Biochemist: A histidine on one of the target's helices sits among the loops of this nanobody. The target is HigA, an HTH-type transcriptional regulator and antitoxin from Rhodospira.

Target sequence: MPPVTVHPIRTDADHRAALARIEHLMAADTPADDDELTVLAALVEDWEDRHIPMAPPEPLAAIRFRMEQQGLTLDDLAPLLGGQARAEDVLAGRRDLTVPMIRALRDHLGIPADVLIGHGPASAA

Starting nanobody: QVQLQESGGGLVQPGGSLRLSCAASGLTSSNFALSWYRQAPGKERELVATTLASGSYAQYADSVKGRFTISRDNAKNTVSLQMNSLKPEDTAVYYCNLYQVVDDDEYEYWGQGTQVTVSS

Backbone model:
């Protein structure tokens, strides 16, 4: 197997560089990059465990935070989430976010799509 | 069925003000997002301002913050855009947009557009 050269993540700059490298390798999608991706992912995870003690916000928590920050009600979200009943189900975790909902939340509430794609309970399991 | 009718565009000098209005008809509910977009010649259409059902929330493009104010009158099903301190860069066709998801289907409606020209 060809060797993979990596180095420890020691700074915020190293962390950003590692994330950028991961993104590049995933876009290239070549089998030779799997070993590097595996090592980089482990290094990034270790650094984040030591320096980012909170898990990324769950998508529903991000929505609720934005609602609280902006004084939004269920009626405000209803047109973005498929109506009042569906919005209630989404906020209670009984219904997953769909791609149209994610786009609407990004465009109208300014919530980054990456946060919203951060997946519901199935991903956490 | 759903119709959006814009008004209030025109020619104005730099530093001037205009108020755009959009009347919505054919609606079955009031739970929808209302927005203003604009498209300058040779550019992509861009979101200018958006508001939601309550009318107390507004989000603006960075280029218009502090100068433009979106407002909504649910009794009249209208949305307005107060544009102050206008600049030549604000010259564009301004479009009213109504957006909602009903069940799993997206519904999006556009007005015909109203021209705003800021010229010295």
């Amino acid at each position: 197997m060809p060797p993979v050269t990596v180095h420890p993540i020691r700074t915020d700059a190293d962390h950003r560089a590692a994330l950028a490298r991961i993104e590049h390798l995933m876009a290239a999608d070549t089998p030779a990059d799997d070993d590097e991706l595996t090592v980089l992912a482990a290094l990034v995870e270790d650094w984040e465990d030591r320096h980012i003690p909170m898990a990324p916000p769950e998508p529903l928590a991000a929505i609720r935070f934005r609602m609280e920050q902006q004084g939004l009600t269920l009626d405000d979200l209803a047109p973005l989430l498929g109506g009042q009943a569906r919005a209630e189900d989404v906020l209670a975790g009984r219904r997953d976010l769909t791609v149209p909902m994610i786009r609407a939340l990004r465009d109208h509430l300014g919530i980054p799509a990456d946060v919203l794609i951060g997946h519901g309970p199935a991903s956490a399991a | 069925q759903v119709q959006l009718q814009e008004s209030g565009g025109g020619l104005v000098q730099p530093g001037g003000s205009l108020r755009l209005s959009c009347a919505a008809s054919g609606l079955t509910s009031s739970n929808f997002a209302l927005s203003w977009y604009r498209q300058a010649p040779g550019k992509e259409r861009e979101l200018v301002a958006t508001t939601l059902a309550s009318g107390s929330y507004a989000q603006y493009a960075d280029s218009v913050k502090g100068r433009f104010t979106i407002s909504r009158d649910n009794a009249k099903n209208t949305v307005s855009l107060q544009m102050n301190s206008l600049k030549p860069e604000d010259t564009a066709v301004y479009y009213c947009n109504l957006y909602q998801v009903v069940d799993d289907d997206e519904y999006e409606y556009w007005g015909q557009g109203t021209q705003v020209t800021v010229s010295s």

Numbering runs sequentially along each chain, with no antibody scheme. How does the binder sit?

Structural biologist: Every structure and outcome here is a computer prediction, with no lab measurement behind it. That histidine is the target's His108, met by the binder's Ala33, Thr50 and Tyr57. CDR2 also covers the target's Asp76, while CDR3 runs past Pro79 and Leu80 toward Arg86 and Arg103.

Biochemist: What does F32V do? The binder's Phe32, in CDR1, only grazes the target's Pro79.

Structural biologist: Predicted binding is improved, and this variant becomes the working design. Valine grazes Pro79 too, and the binder's Asp103 loses a backbone hydrogen bond to the target's Gly82, so the contacts don't explain the gain.

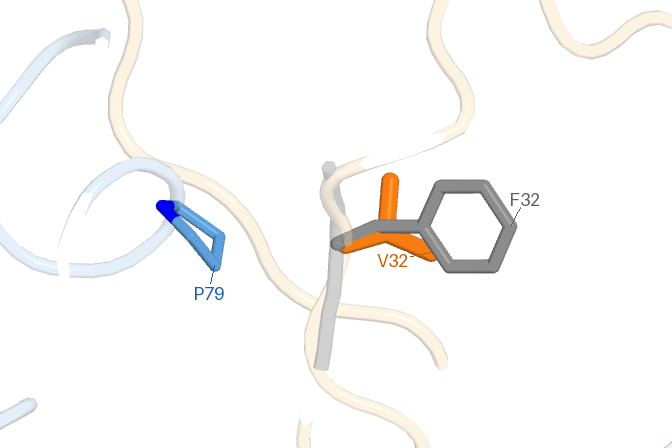
F32V beside the target's Pro79, with the old side chain gray, the new one orange and target residues blue. Each close-up shows one of several predicted models, with close polar atoms joined by dashes; the discussion ignores those that don't recur across predictions.

Biochemist: Glu106 in CDR3 lies against the target's Pro100 and forms a salt bridge with its Arg103. What about E106N?

Structural biologist: That reduces predicted binding, and no reliable pose emerges. Asparagine is shorter and neutral, so losing the charge pair is the likely cause. Glu106 stays.

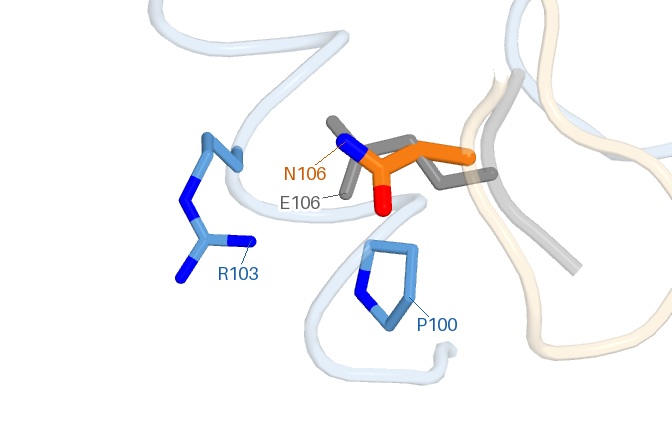
E106N with the target's Pro100 and Arg103.

Biochemist: And S35L with T50S? The binder's Ser35 brushes the target's His108, and Thr50 hydrogen-bonds to it.

Structural biologist: The pair is dropped, because predicted binding is reduced. The binder's placement becomes uncertain. Leucine might crowd the histidine, or serine might hold its hydroxyl less steadily than threonine, but I can't separate the two.

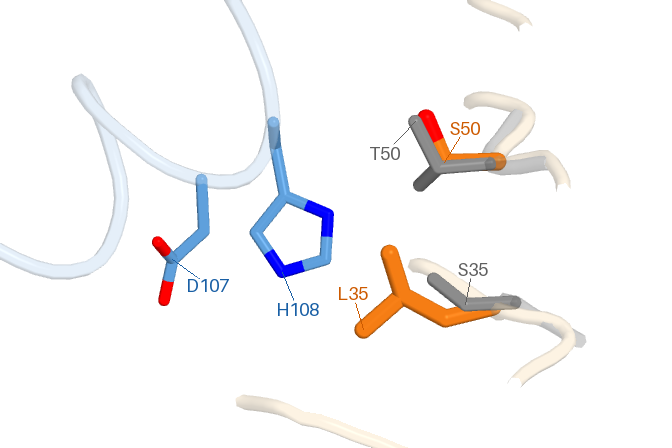
T50S and S35L near the target's Asp107 and His108, with the variant laid onto the earlier design's pose.

Biochemist: Take S35N with V101P. Besides Ser35's light touch on His108, this involves CDR3's Val101, which makes backbone hydrogen bonds with the target's Pro79 and Gly82 and packs against Leu80, Gly82 and Pro100.

Structural biologist: Predicted binding is reduced, so neither is kept. There is no trustworthy pose to inspect. Proline lacks the backbone NH needed to bond to Pro79, which makes it a suspect, though Asn35 may contribute.

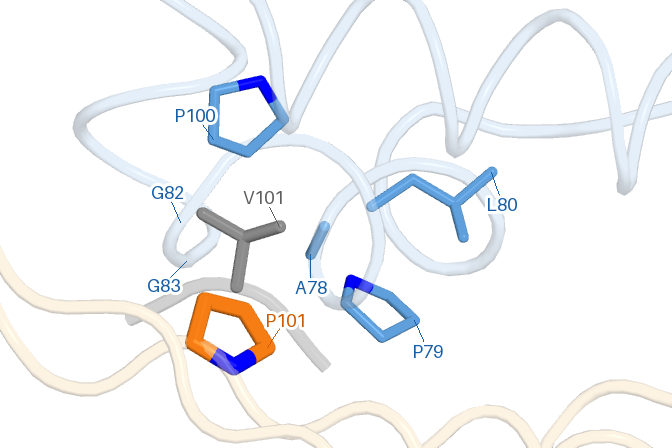
V101P with the target's Pro79, Leu80, Gly82 and Pro100.

Biochemist: What about V101W alone, at that same spot against Leu80 and Pro100?

Structural biologist: Tryptophan reduces predicted binding and leaves the docking unresolved. Its double ring is probably too bulky for a place where the two backbones come so close. The working design retains valine.

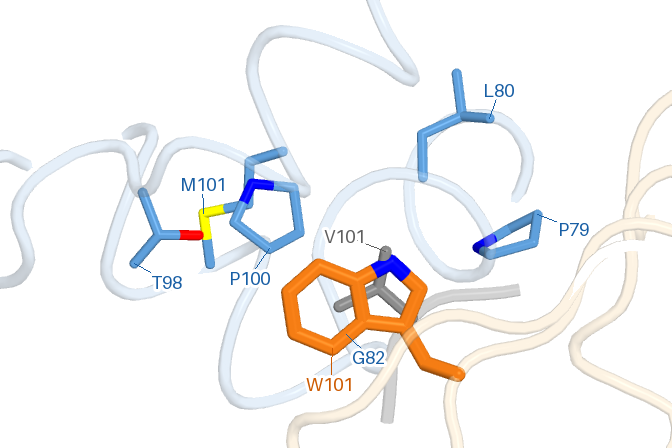
V101W among the target's Pro79, Leu80, Gly82, Pro100 and Met101.

Biochemist: The binder's Tyr99, in CDR3, rests on the target's Leu80, Ala104 and His108. How does Y99Q fare?

Structural biologist: With glutamine, predicted binding is reduced and no convincing complex forms. A flexible, polar side chain presumably covers that largely nonpolar patch less well than a ring. Tyr99 remains.

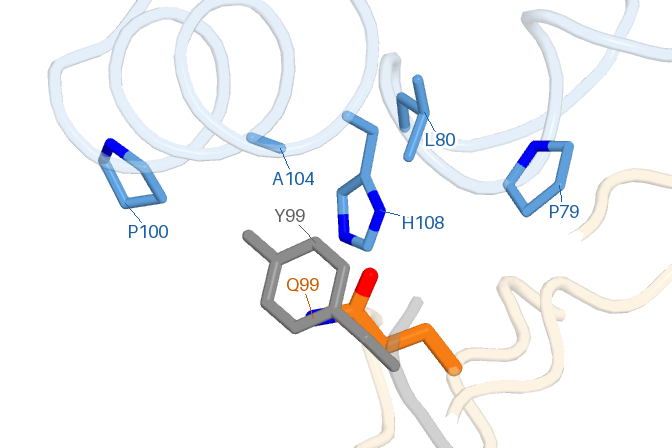
Y99Q with the target's Leu80, Ala104 and His108.

Biochemist: Consider S30N with A53P. Ser30 in CDR1 has no lasting target contact, and Ala53 in CDR2 just reaches the target's Asp75 and Asp76.

Structural biologist: Together they improve predicted binding, and both join the working design. Asn30 still has no stable contact, while Pro53 packs against Asp75, Asp76 and Pro79. Proline may fill space and stiffen the loop, but neither mutation appears alone, so the credit belongs to the pair.

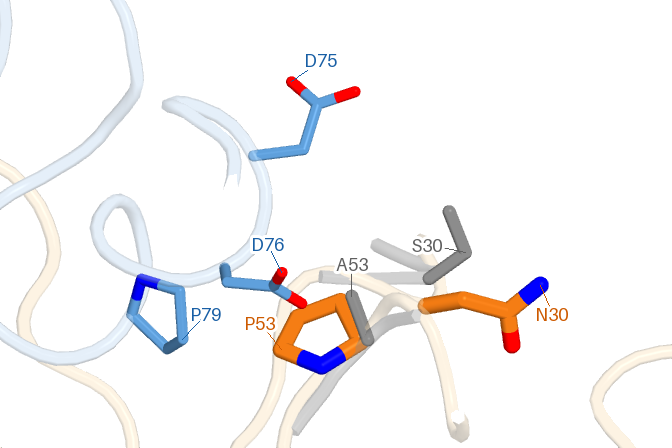
A53P and S30N with the target's Asp75, Asp76 and Pro79, the old binder laid onto the new pose.

Biochemist: How about L52K with V102P? Leu52 in CDR2 sits against the target's Asp76 and Leu80, and Val102 in CDR3 skims its Gly82.

Structural biologist: Predicted binding is sharply reduced, with no dependable pose, and both are discarded. Despite the nearby aspartate, lysine may pay for burying its charge against Leu80. Proline could also distort CDR3, so the blame is unresolved.

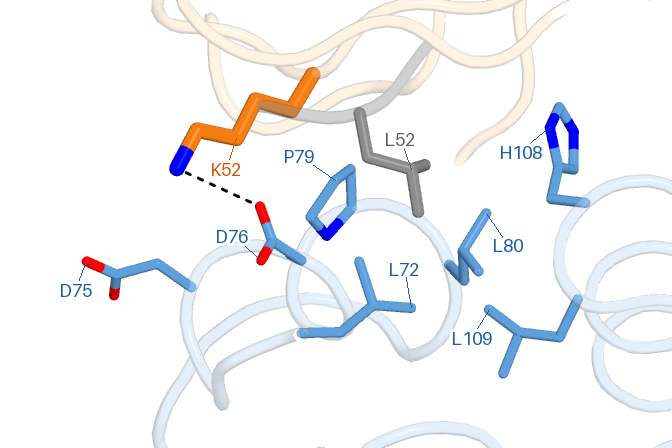
L52K with the target's Leu72, Asp76, Leu80 and Leu109.

Biochemist: In the working design, Val101 bonds to the backbone of the target's Pro79 and packs against Leu80 and Gly82. What does V101I do?

Structural biologist: It greatly improves predicted binding and is carried forward. Isoleucine keeps those contacts and also reaches the target's Pro100 and Met101, although the binder's Tyr99 comes off Leu80. One extra carbon seems to fill a nonpolar recess, without tryptophan's bulk or proline's loss of the NH.

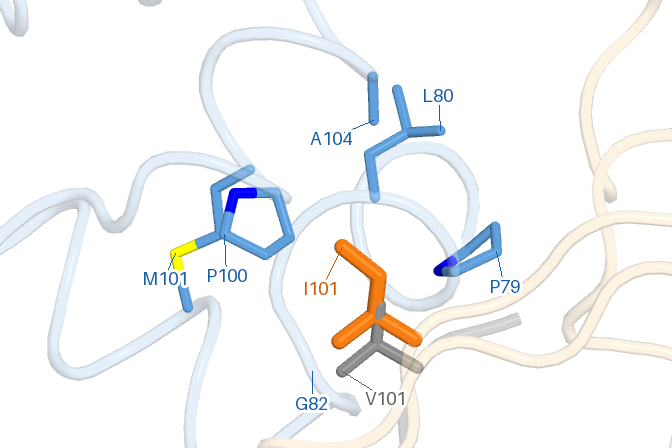
V101I among the target's Pro79, Leu80, Gly82, Pro100 and Met101.

Biochemist: That leaves the binder's Tyr99 resting on the target's Ala104. What happens with Y99F?

Structural biologist: Predicted binding is essentially unchanged, so tyrosine stays. Phenylalanine contacts Leu80, Ala104 and His108. Set beside the glutamine result, this suggests that the ring matters and the hydroxyl is dispensable.

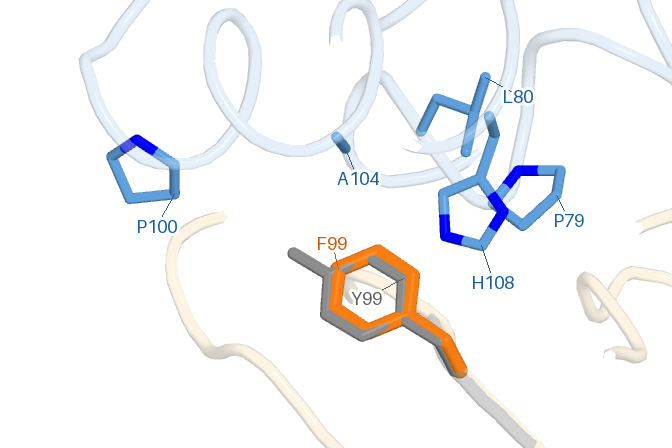
Y99F with the target's Leu80, Ala104 and His108.

Biochemist: And E106L, replacing the glutamate that lies on the target's Pro100 and pairs with Arg103?

Structural biologist: Leucine reduces predicted binding and isn't adopted. It finds no consistent contact, even with Pro100. Since polar and nonpolar neutral replacements both lose ground, the negative charge is probably what counts.

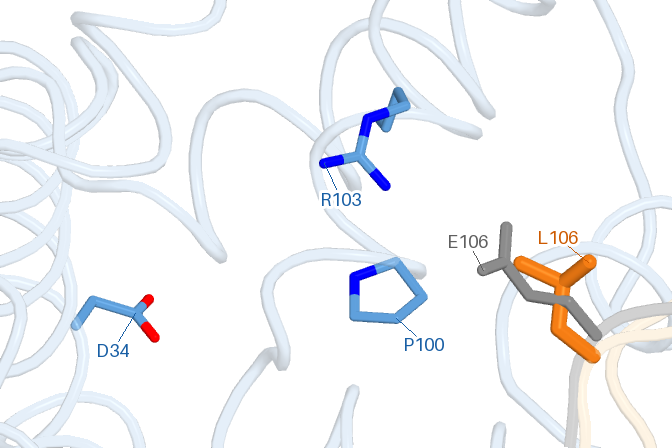
E106L with the target's Asp34, Pro100 and Arg103.

Biochemist: What about S54R with Y99V? Ser54 in CDR2 hydrogen-bonds to the target's Asp76 through backbone and side chain, and Tyr99 touches Ala104.

Structural biologist: There is a large reduction in predicted binding, so the working design stands. Arg54 forms a salt bridge with Asp76 and bonds to the target's Gly71 backbone, while Val99 merely brushes Pro79 and His108. Other contacts shift: the binder's Leu47 gains Asp107, Leu52 trades Asp76 for Leu72, Pro53 loses Asp75 and Gln100 loses Pro79. Losing either the serine's close bonds or the ring could be responsible.

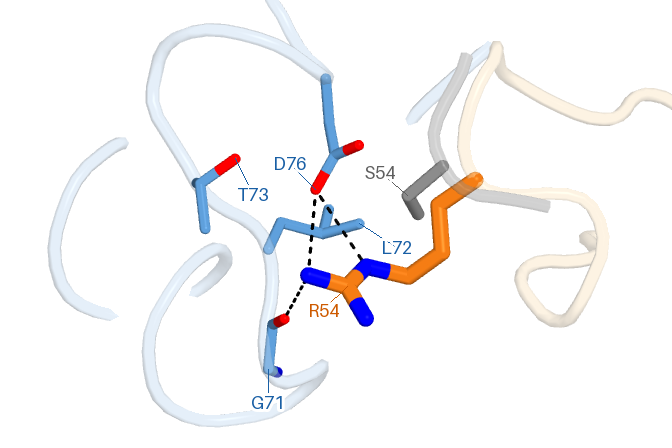
S54R with the target's Gly71, Leu72, Thr73 and Asp76.

Biochemist: Now N31A with D104Y. Asn31 in CDR1 leans on the target's Ala78, and Asp104 in CDR3 forms a salt bridge with its Arg86.

Structural biologist: These leave predicted binding about unchanged and aren't kept. Ala31 grazes Pro79. Tyr104 lies against Arg86 and hydrogen-bonds to it and to the target's Arg95, while the binder's Asp103 stops packing there. The new contacts may simply offset those lost.

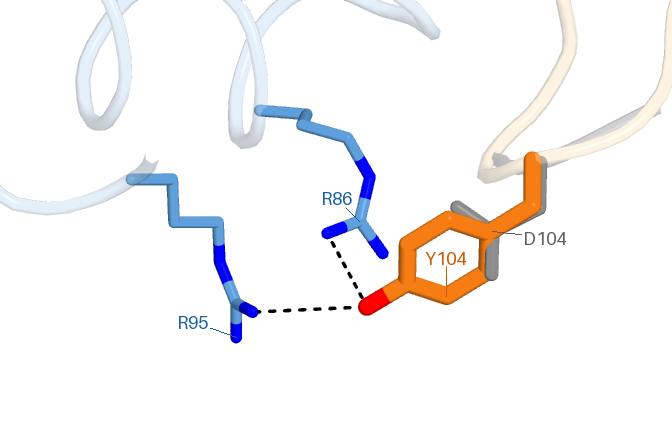
D104Y with the target's Arg86 and Arg95.

Biochemist: Ser56 in CDR2 has no regular contact with the target. What does S56R do?

Structural biologist: Predicted binding holds steady, and serine remains. Arginine reaches the backbone of the target's Gly71, but an exposed hydrogen bond competes with water and probably adds little.

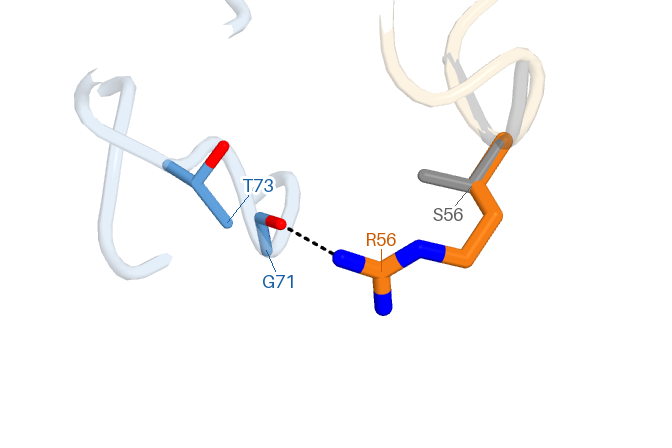
S56R with the target's Gly71 and Thr73.

Biochemist: And S29T, at a CDR1 position that likewise has no persistent contact?

Structural biologist: No real change in predicted binding follows, so it is set aside. Threonine doesn't engage the target either, leaving its extra methyl little to do.

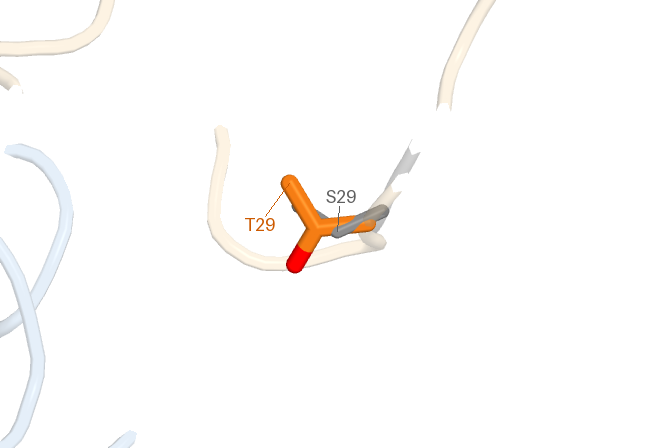
S29T, with no target residue close enough to be drawn.

Biochemist: The binder's Val32 lightly touches the target's Pro79. What if V32F restores the original residue?

Structural biologist: Predicted binding is much the same, and valine stays. Phenylalanine grazes Pro79, and the binder's Pro53 loses the target's Asp75. Valine's earlier advantage doesn't show here, so it may depend on the surrounding sequence.

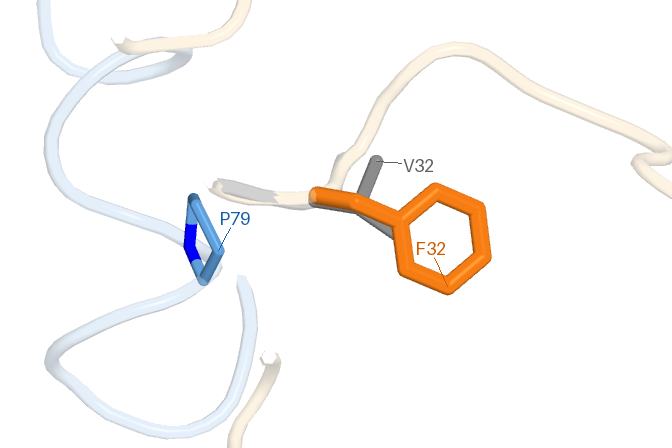
V32F beside the target's Pro79.

Biochemist: What about L52M, where the binder's leucine packs against the target's Asp76 and Leu80?

Structural biologist: Methionine leaves predicted binding unchanged and isn't carried forward. It keeps those contacts and adds the target's Leu109, while the binder's Tyr99 regains Leu80. Either nonpolar side chain seems to serve.

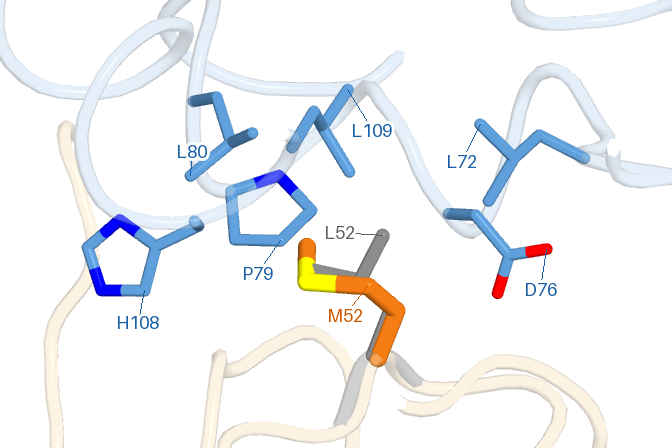
L52M with the target's Asp76, Leu80 and Leu109.

Biochemist: Which design comes out best overall?

Structural biologist: The one carrying S30N, F32V, A53P and V101I. Its predicted binding is greatly improved over the start, and its interface is modelled with confidence.

Final sequence: QVQLQESGGGLVQPGGSLRLSCAASGLTSNNVALSWYRQAPGKERELVATTLPSGSYAQYADSVKGRFTISRDNAKNTVSLQMNSLKPEDTAVYYCNLYQIVDDDEYEYWGQGTQVTVSS

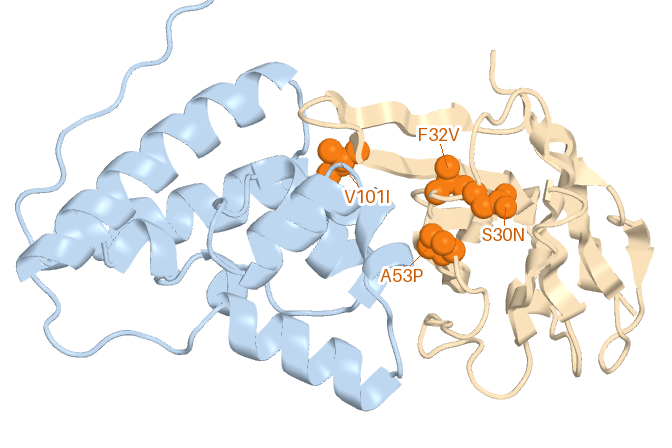
The whole final complex, with the target pale blue, the binder pale orange and the side chains that differ from the start as orange spheres.

Biochemist: So what does this target want from a binder?

Structural biologist: The predictions favor a medium-sized, branched nonpolar side chain at binder position 101, with isoleucine the best of those tried. It fits against the target's Leu80, Pro100 and Met101 while its backbone bonds to Pro79. They also favor an aromatic ring at binder position 99, near the target's Ala104, and glutamate at 106, facing Arg103.

In CDR2, the favored arrangement has leucine or methionine at 52 over the target's Leu80, Ser54 bonding to Asp76, and Thr50 and Tyr57 holding His108. Pro53 helps in company with Asn30. In CDR3, Asp103 and Asp104 meet the target's Arg86, though position 104 appears to tolerate tyrosine, at least alongside N31A.

The predictions argue against tryptophan at binder position 101, losing the ring at 99 and neutralizing 106. Proline at 101 or 102, lysine at 52, arginine at 54, larger residues at 35 and serine at 50 call for caution, though each lost only as part of a pair. Extra contacts at the rim, like those of the binder's Arg56, need not improve predicted binding.